# Mutating an antibody Fv against a DUF6898 domain-containing protein from Rhodospirillales

Target sequence: MAGDIDVGEVLFEFIRVGNAVKVTAFHVPTLTEISIVGARGASEAHLKLLGLKRLEYVLAKQRGEG

Starting Fv, numbered sequentially along each chain: VH: QVQLQESGPGLVKPSETLSLTCTVSGGSISLSYYSLGWIRQPPGKGLEWIGSIDPVLIAYYNPSLKSRVTISVDTSKNQFSLKMNSMTAADTAVYYCARDRDGDSDGNPYFLLTAIGYWGQGTLVTVSS VL: QSALTQPPSVSGAPGQRVAISCTGSSANSGFSDYYHWYQQLPRTAPKLLIYGNNKRPSGVPDRFSGSQSGTSASLVITGLQPEDEADYFCQSLDLSLFAMVFGTGTKVTVL

All structures and changes in binding were computational predictions, and none was confirmed by measurement.

## CDR-H1, CDR-H2 and the target helix

The first step, VH Tyr34His + Val56Leu + Leu57Gly, gave no predicted change in binding. VH His34 reached target Tyr57, which the tyrosine had not steadily touched. The longer VH Leu56 added target His46 and Lys53 to the valine's partners, Leu49 and Leu50, while VH position 57 stayed out of contact. The extra contacts brought no net benefit, and the starting design remained the parent sequence.

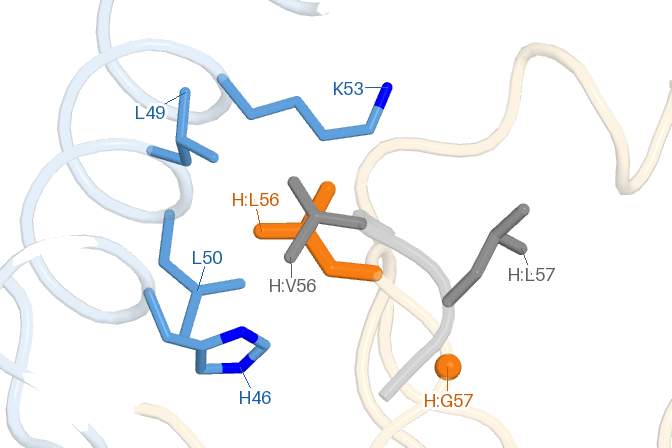
VH Val56Leu + Leu57Gly near target His46, Leu49, Leu50 and Lys53, with old side chains gray, new ones orange and target residues blue. Here and below, any dashes link polar atoms that lie close in one sampled model; the text follows the consensus of the predictions, so the two can differ.

Against the parent sequence, VH Ser32Phe + Tyr33His + Val56Ile was predicted to be weaker. VH Ser32 had grazed target Lys53, VH Tyr33 had rested against it, and VH Val56 had met the two helix leucines. The variant could not be placed reliably, so its contacts offered no explanation.

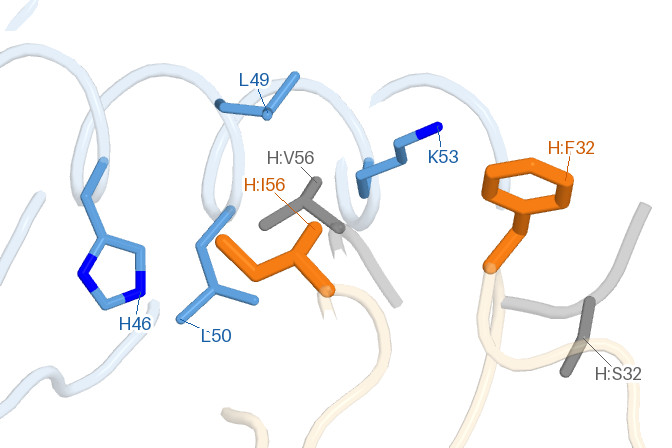
VH Val56Ile + Ser32Phe near target His46, Leu49, Leu50 and Lys53.

The model indicated that VH Tyr33Lys + Pro55Glu + Tyr110Leu weakened the interface. VH Tyr33 and Pro55 had both lain against target Lys53, and VH Tyr110 against target Val37. No dependable pose emerged, although a lysine beside a lysine may have been unfavorable.

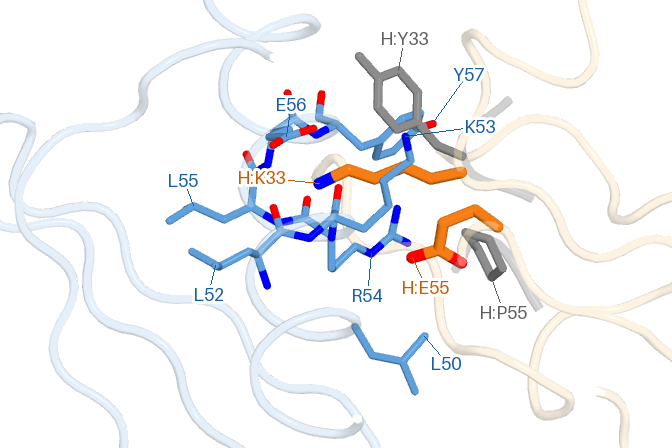
VH Tyr33Lys + Pro55Glu laid onto the parent's pose, near target Leu50, Lys53, Arg54 and Tyr57.

VH Tyr33Asp + Asp54Ser + Ile58Phe made a far worse predicted binder, with an uncertain pose. Besides removing the ring at VH 33, it altered two partners of target His46: VH Asp54, which had hydrogen-bonded to it and touched target Leu50, and VH Ile58. Serine may have been too short to keep that bond.

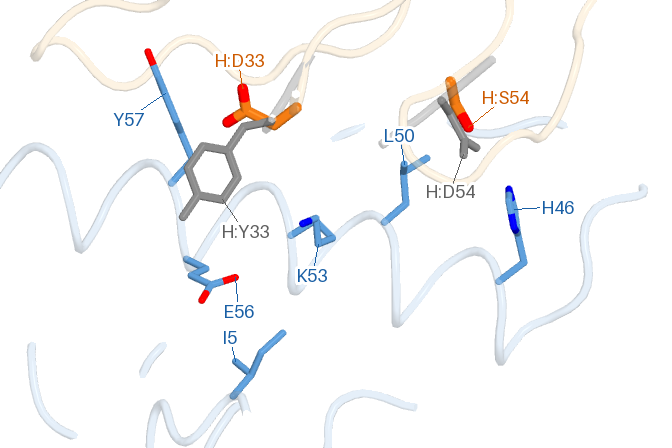
VH Tyr33Asp + Asp54Ser near target His46, Leu50, Lys53 and Tyr57.

Compared with the parent sequence, VH Tyr33Asp + Val56Gly + Pro109Phe was computed to be weaker, and its placement was unresolved. VH Pro109 had made no lasting contact. The other two mutations removed nonpolar surface that had faced target Leu49, Leu50 and Lys53, a plausible cause of the loss.

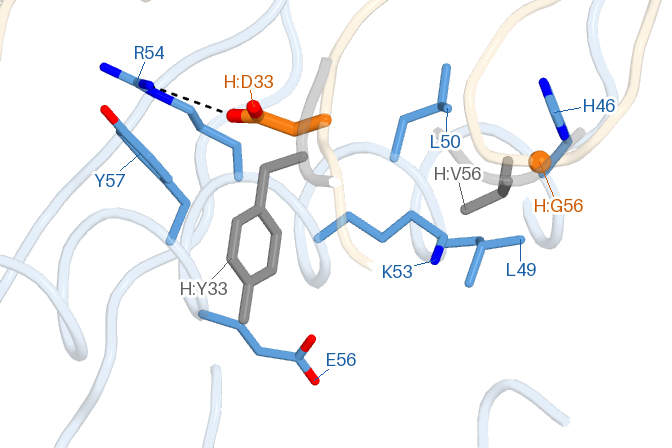
VH Tyr33Asp + Val56Gly near target Leu49, Leu50, Lys53 and Tyr57.

## CDR-H3 and the VL loops

According to the model, VH Asp54Asn + VH Tyr110Lys + VL Phe98Ile greatly weakened the interface and left no trustworthy pose. It neutralized a hydrogen-bond partner of target His46 and removed two aromatic rings, VH Tyr110 from target Val37 and VL Phe98 from target Val37, Gly38 and Ala39. Flat rings probably suited this stretch of small side chains.

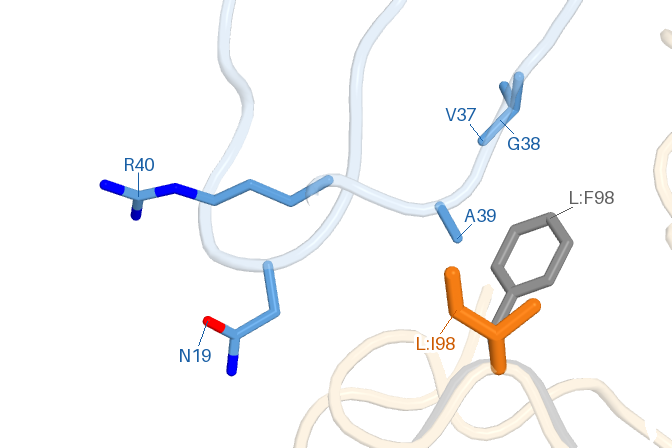
VL Phe98Ile laid onto the parent's pose, near target Val37, Gly38 and Ala39.

VH Gly103Val + VH Tyr110Gln + VL Leu95Thr produced essentially no change in predicted binding. VH Val103 kept the glycine's backbone hydrogen bond to target Tyr57, added one to Lys61, and leaned against Arg54 and Tyr57. VH Gln110 lost target Val37 and only brushed Ser35 and Arg54, while VL Thr95 loosened the contact with target Ala20. Gains and losses may have canceled, and the parent sequence was retained.

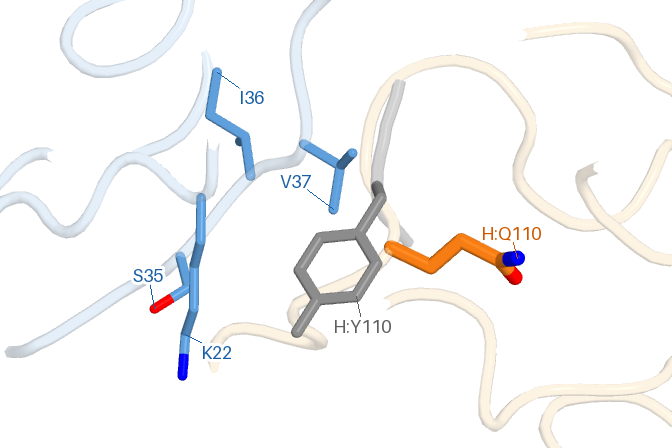
VH Tyr110Gln near target Lys22, Ser35, Ile36 and Val37.

Relative to the parent sequence, VH Asp54Glu + VH Gly103Ser + VL Ser96Asn was predicted to be weaker. The original residues had, respectively, bonded to target His46, bonded to Tyr57 and grazed Asn19. Glutamate preserved the charge at VH 54 but lengthened its reach, which may have mattered, although the pose was too uncertain to tell.

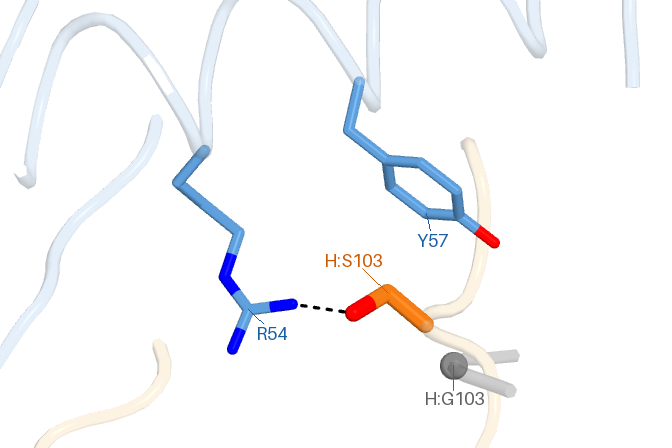
VH Gly103Ser near target Arg54 and Tyr57.

The model indicated that VH Tyr34His + VL Tyr34Gly + VL Leu97Val greatly strengthened the interface, and this variant became the parent sequence. None of the original residues had held a steady contact, and only VH His34 gained one, with target Tyr57. Elsewhere, VH Pro109 met target Ser35, and VH Tyr110 exchanged its packing against target Val37 for backbone-to-backbone hydrogen bonds with Ser35 and Val37. The smaller side chains may have let CDR-H3 settle along the target strand. VH His34 had also appeared in the neutral first step, so it could not be credited alone.

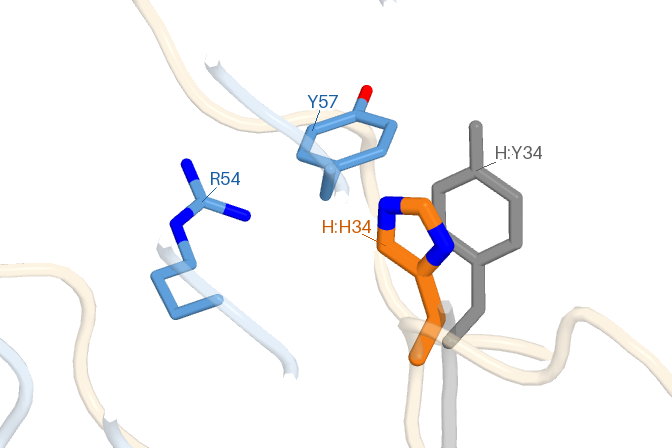
VH Tyr34His near target Arg54 and Tyr57.

## CDR-H2 and CDR-H3 across helix and strand

VH Val56Leu + Leu57Gly + Phe111Tyr gave a worse predicted binder. VH Leu56 kept target Leu49 and Leu50 but lost Lys53, which the valine had reached in this parent, and VH Asp54 lost target Leu50. VH position 57 still made no contact. VH Tyr111 remained against target Val37, where its added hydroxyl may have suited the nonpolar surface poorly.

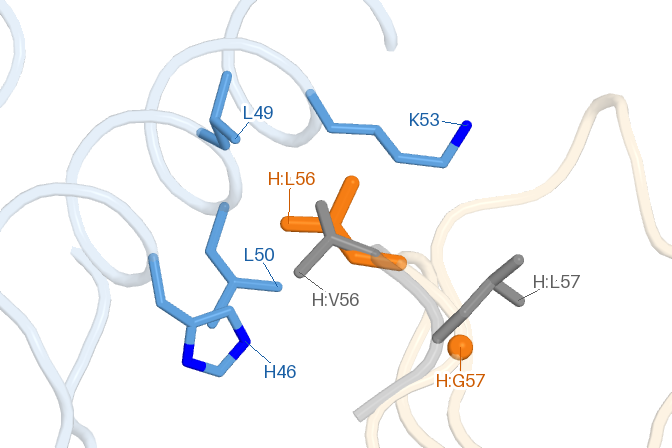
VH Val56Leu + Leu57Gly near target His46, Leu49, Leu50 and Lys53.

Against the parent sequence, VH Val56Leu + VH Phe111Tyr + VL Tyr35Val was predicted to be much weaker. VH Leu56 traded target Lys53 for His46, VH Tyr111 kept target Val37, and VH Leu112 lost target Leu50, although VL Ser96 gained a backbone hydrogen bond to target Asn19. These shifts hardly explained so large a loss. VL position 35 had no steady contact before or after, so its tyrosine may have supported the loops from within.

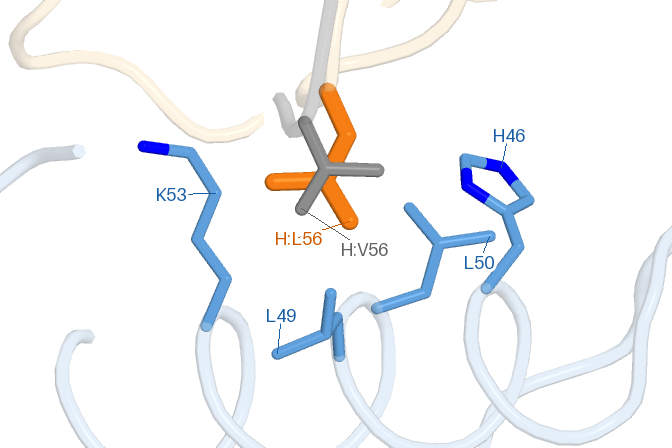
VH Val56Leu near target His46, Leu49, Leu50 and Lys53.

In the model, VH Leu36Trp + Val56Leu + Asn108Asp strengthened the interface, and all three mutations were carried forward. VH Leu56 now spanned target His46, Leu49, Leu50 and Lys53. VH position 36 stayed out of contact, and VH Asp108 lightly touched target Arg54 as well as Ser35. VH Pro109 loosened from target Ser35, but VH Pro55 gained a backbone hydrogen bond to target Lys53, and VH Asp106 met target Val58 and formed a salt bridge with Lys61. A more acidic CDR-H3 plausibly complemented the basic helix. Given its mixed history, the leucine alone could not be credited.

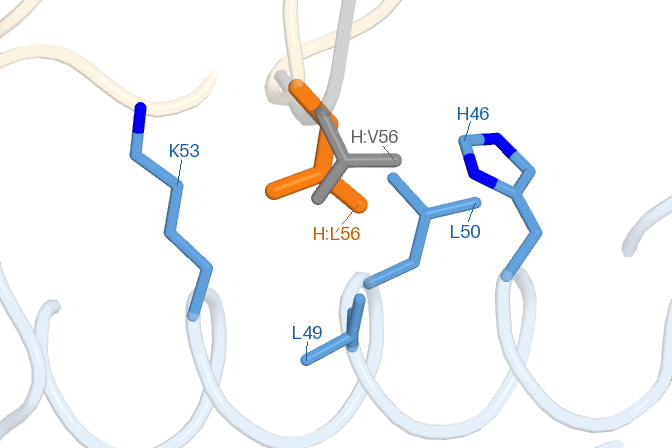
VH Val56Leu near target His46, Leu49, Leu50 and Lys53.

## CDR-L1 and the aromatic contacts

VH Pro109Leu + VH Phe111Gly + VL Phe31Leu yielded a worse predicted binder with a shifted pose. VH Leu109 pressed against target Lys22, Ser35, Ile36 and Val37, a surface the proline had only skimmed. However, VH Gly111 lost target Val37, and VL Leu31 kept only Val17 and Lys22 from the phenylalanine's target patch of Val17, Ala20, Lys22 and Val37. VH Ser30 and Tyr33 also lost hydrogen bonds to the helix. Contacts gained elsewhere apparently did not compensate.

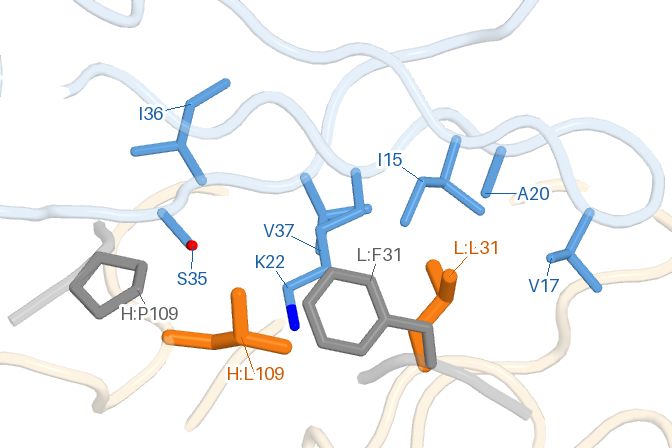
VL Phe31Leu + VH Pro109Leu near target Val17, Ala20, Lys22, Ser35 and Val37, with the old binder laid onto the new pose.

Compared with the parent sequence, VH Leu56Phe + VH Pro109Leu + VL Phe31Leu was computed to be far weaker. VH Phe56 touched the same helix residues as the leucine, VH Leu109 again met the strands, and VL Leu31 lost target Ala20. Once more, VH Ser30 and Tyr33 lost their hydrogen bonds to the helix, and the tyrosine left target Arg54. The recurrence suggested that the two shared mutations disturbed the seating of CDR-H1.

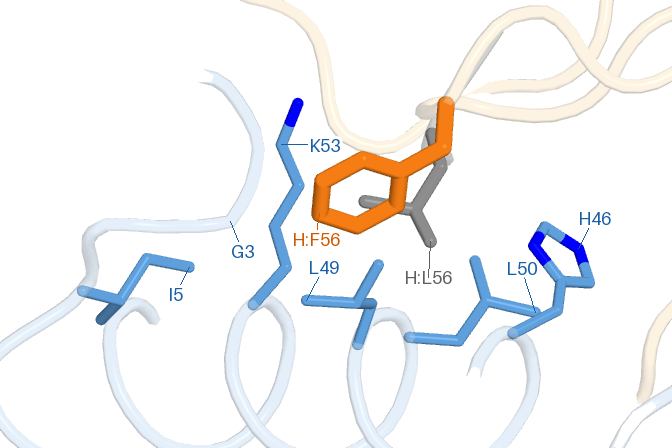
VH Leu56Phe near target His46, Leu49, Leu50 and Lys53.

The model indicated that VH Phe111Met + VL Phe31Tyr + VL Leu95Ile greatly weakened the interface. VH Met111 lost target Val37, and VL Tyr31 retained only target Val17. VL Ile95 went from grazing target Asn19 to bonding with its backbone and touching Ala20, but this and other new contacts did not suffice. Aromatic character alone seemed inadequate at VL 31, where the hydroxyl may not have fitted.

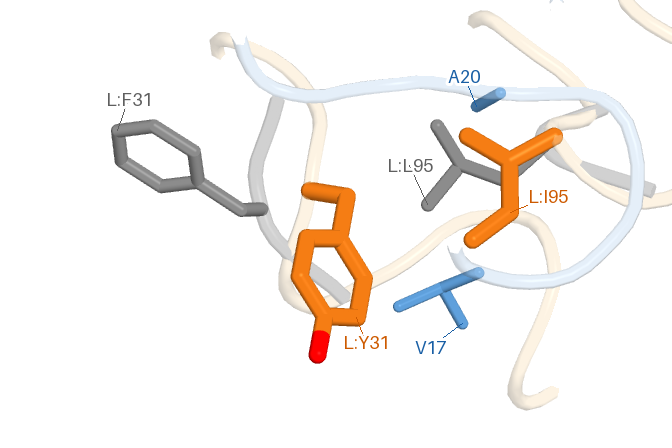
VL Phe31Tyr + Leu95Ile near target Val17 and Ala20, with the old binder laid onto the new pose.

VH Tyr33Asp + VH Leu56Gly + VL Phe98Leu made a far worse predicted binder. VH Asp33 kept target Arg54 and Tyr57 and formed a salt bridge with the arginine, but gave up the tyrosine's contacts with Ile36 and Lys53 and its hydrogen bond to the Leu50 backbone. VH Gly56 scarcely reached the helix leucines, and VL Leu98 kept target Ala39 but lost Gly38. One new charge pair apparently could not replace so much packing.

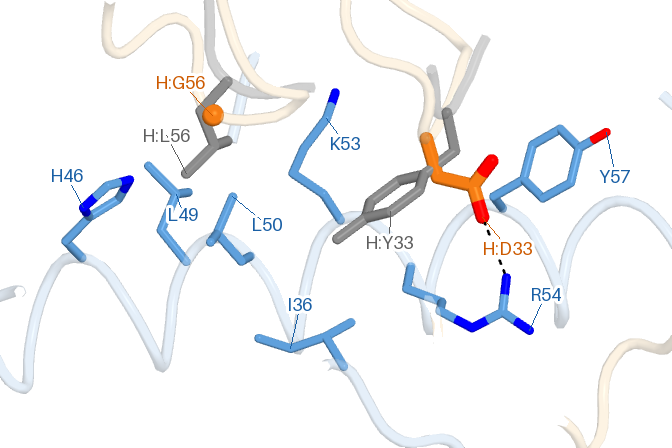
VH Tyr33Asp + Leu56Gly near target Ile36, Leu49, Leu50, Lys53, Arg54 and Tyr57.

## The interface as a whole

The best design combined VH Tyr34His + Leu36Trp + Val56Leu + Asn108Asp with VL Tyr34Gly + Leu97Val. It had a confidently modelled interface and was predicted to bind far better than the starting design.

Final sequence: VH: QVQLQESGPGLVKPSETLSLTCTVSGGSISLSYHSWGWIRQPPGKGLEWIGSIDPLLIAYYNPSLKSRVTISVDTSKNQFSLKMNSMTAADTAVYYCARDRDGDSDGDPYFLLTAIGYWGQGTLVTVSS VL: QSALTQPPSVSGAPGQRVAISCTGSSANSGFSDGYHWYQQLPRTAPKLLIYGNNKRPSGVPDRFSGSQSGTSASLVITGLQPEDEADYFCQSLDLSVFAMVFGTGTKVTVL

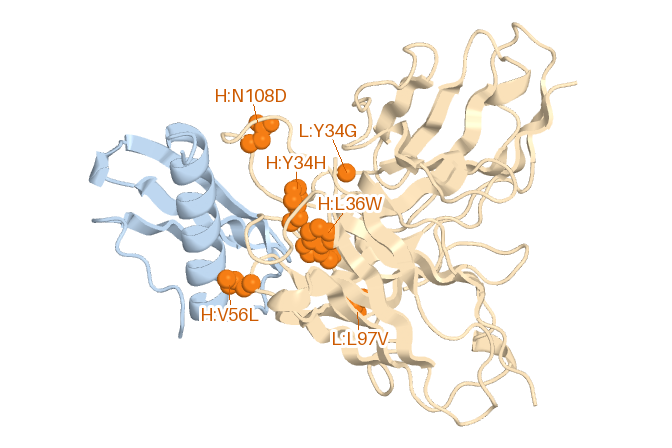
The final complex, with the target pale blue, the binder pale orange and side chains differing from the start as orange spheres.

The predictions favored a binder that held both the helix and the strands of the target, although no mutation was tested alone. On the helix, they favored tyrosine at VH 33 against target Lys53, Arg54 and Tyr57, and a medium aliphatic side chain at VH 56 over target Leu49 and Leu50. VH Asp54 and Tyr60 hydrogen-bonded to target His46, and acidic VH Asp106 paired with target Lys61.

On the strands, they favored backbone pairing of VH Tyr110 and Leu112 with the target segment from Ser35 to Val37. Phenylalanine was preferred at VH 111 against target Val37, at VL 31 over target Val17, Ala20, Lys22 and Val37, and at VL 98 over target Gly38 and Ala39.

Every variant that replaced VH Tyr33, VH Asp54 or one of these phenylalanines, even conservatively, was predicted to bind worse. The predictions thus argued against shrinking these rings, adding hydroxyls to the phenylalanines, stripping VH 56 to glycine, or trading broad packing for an isolated salt bridge.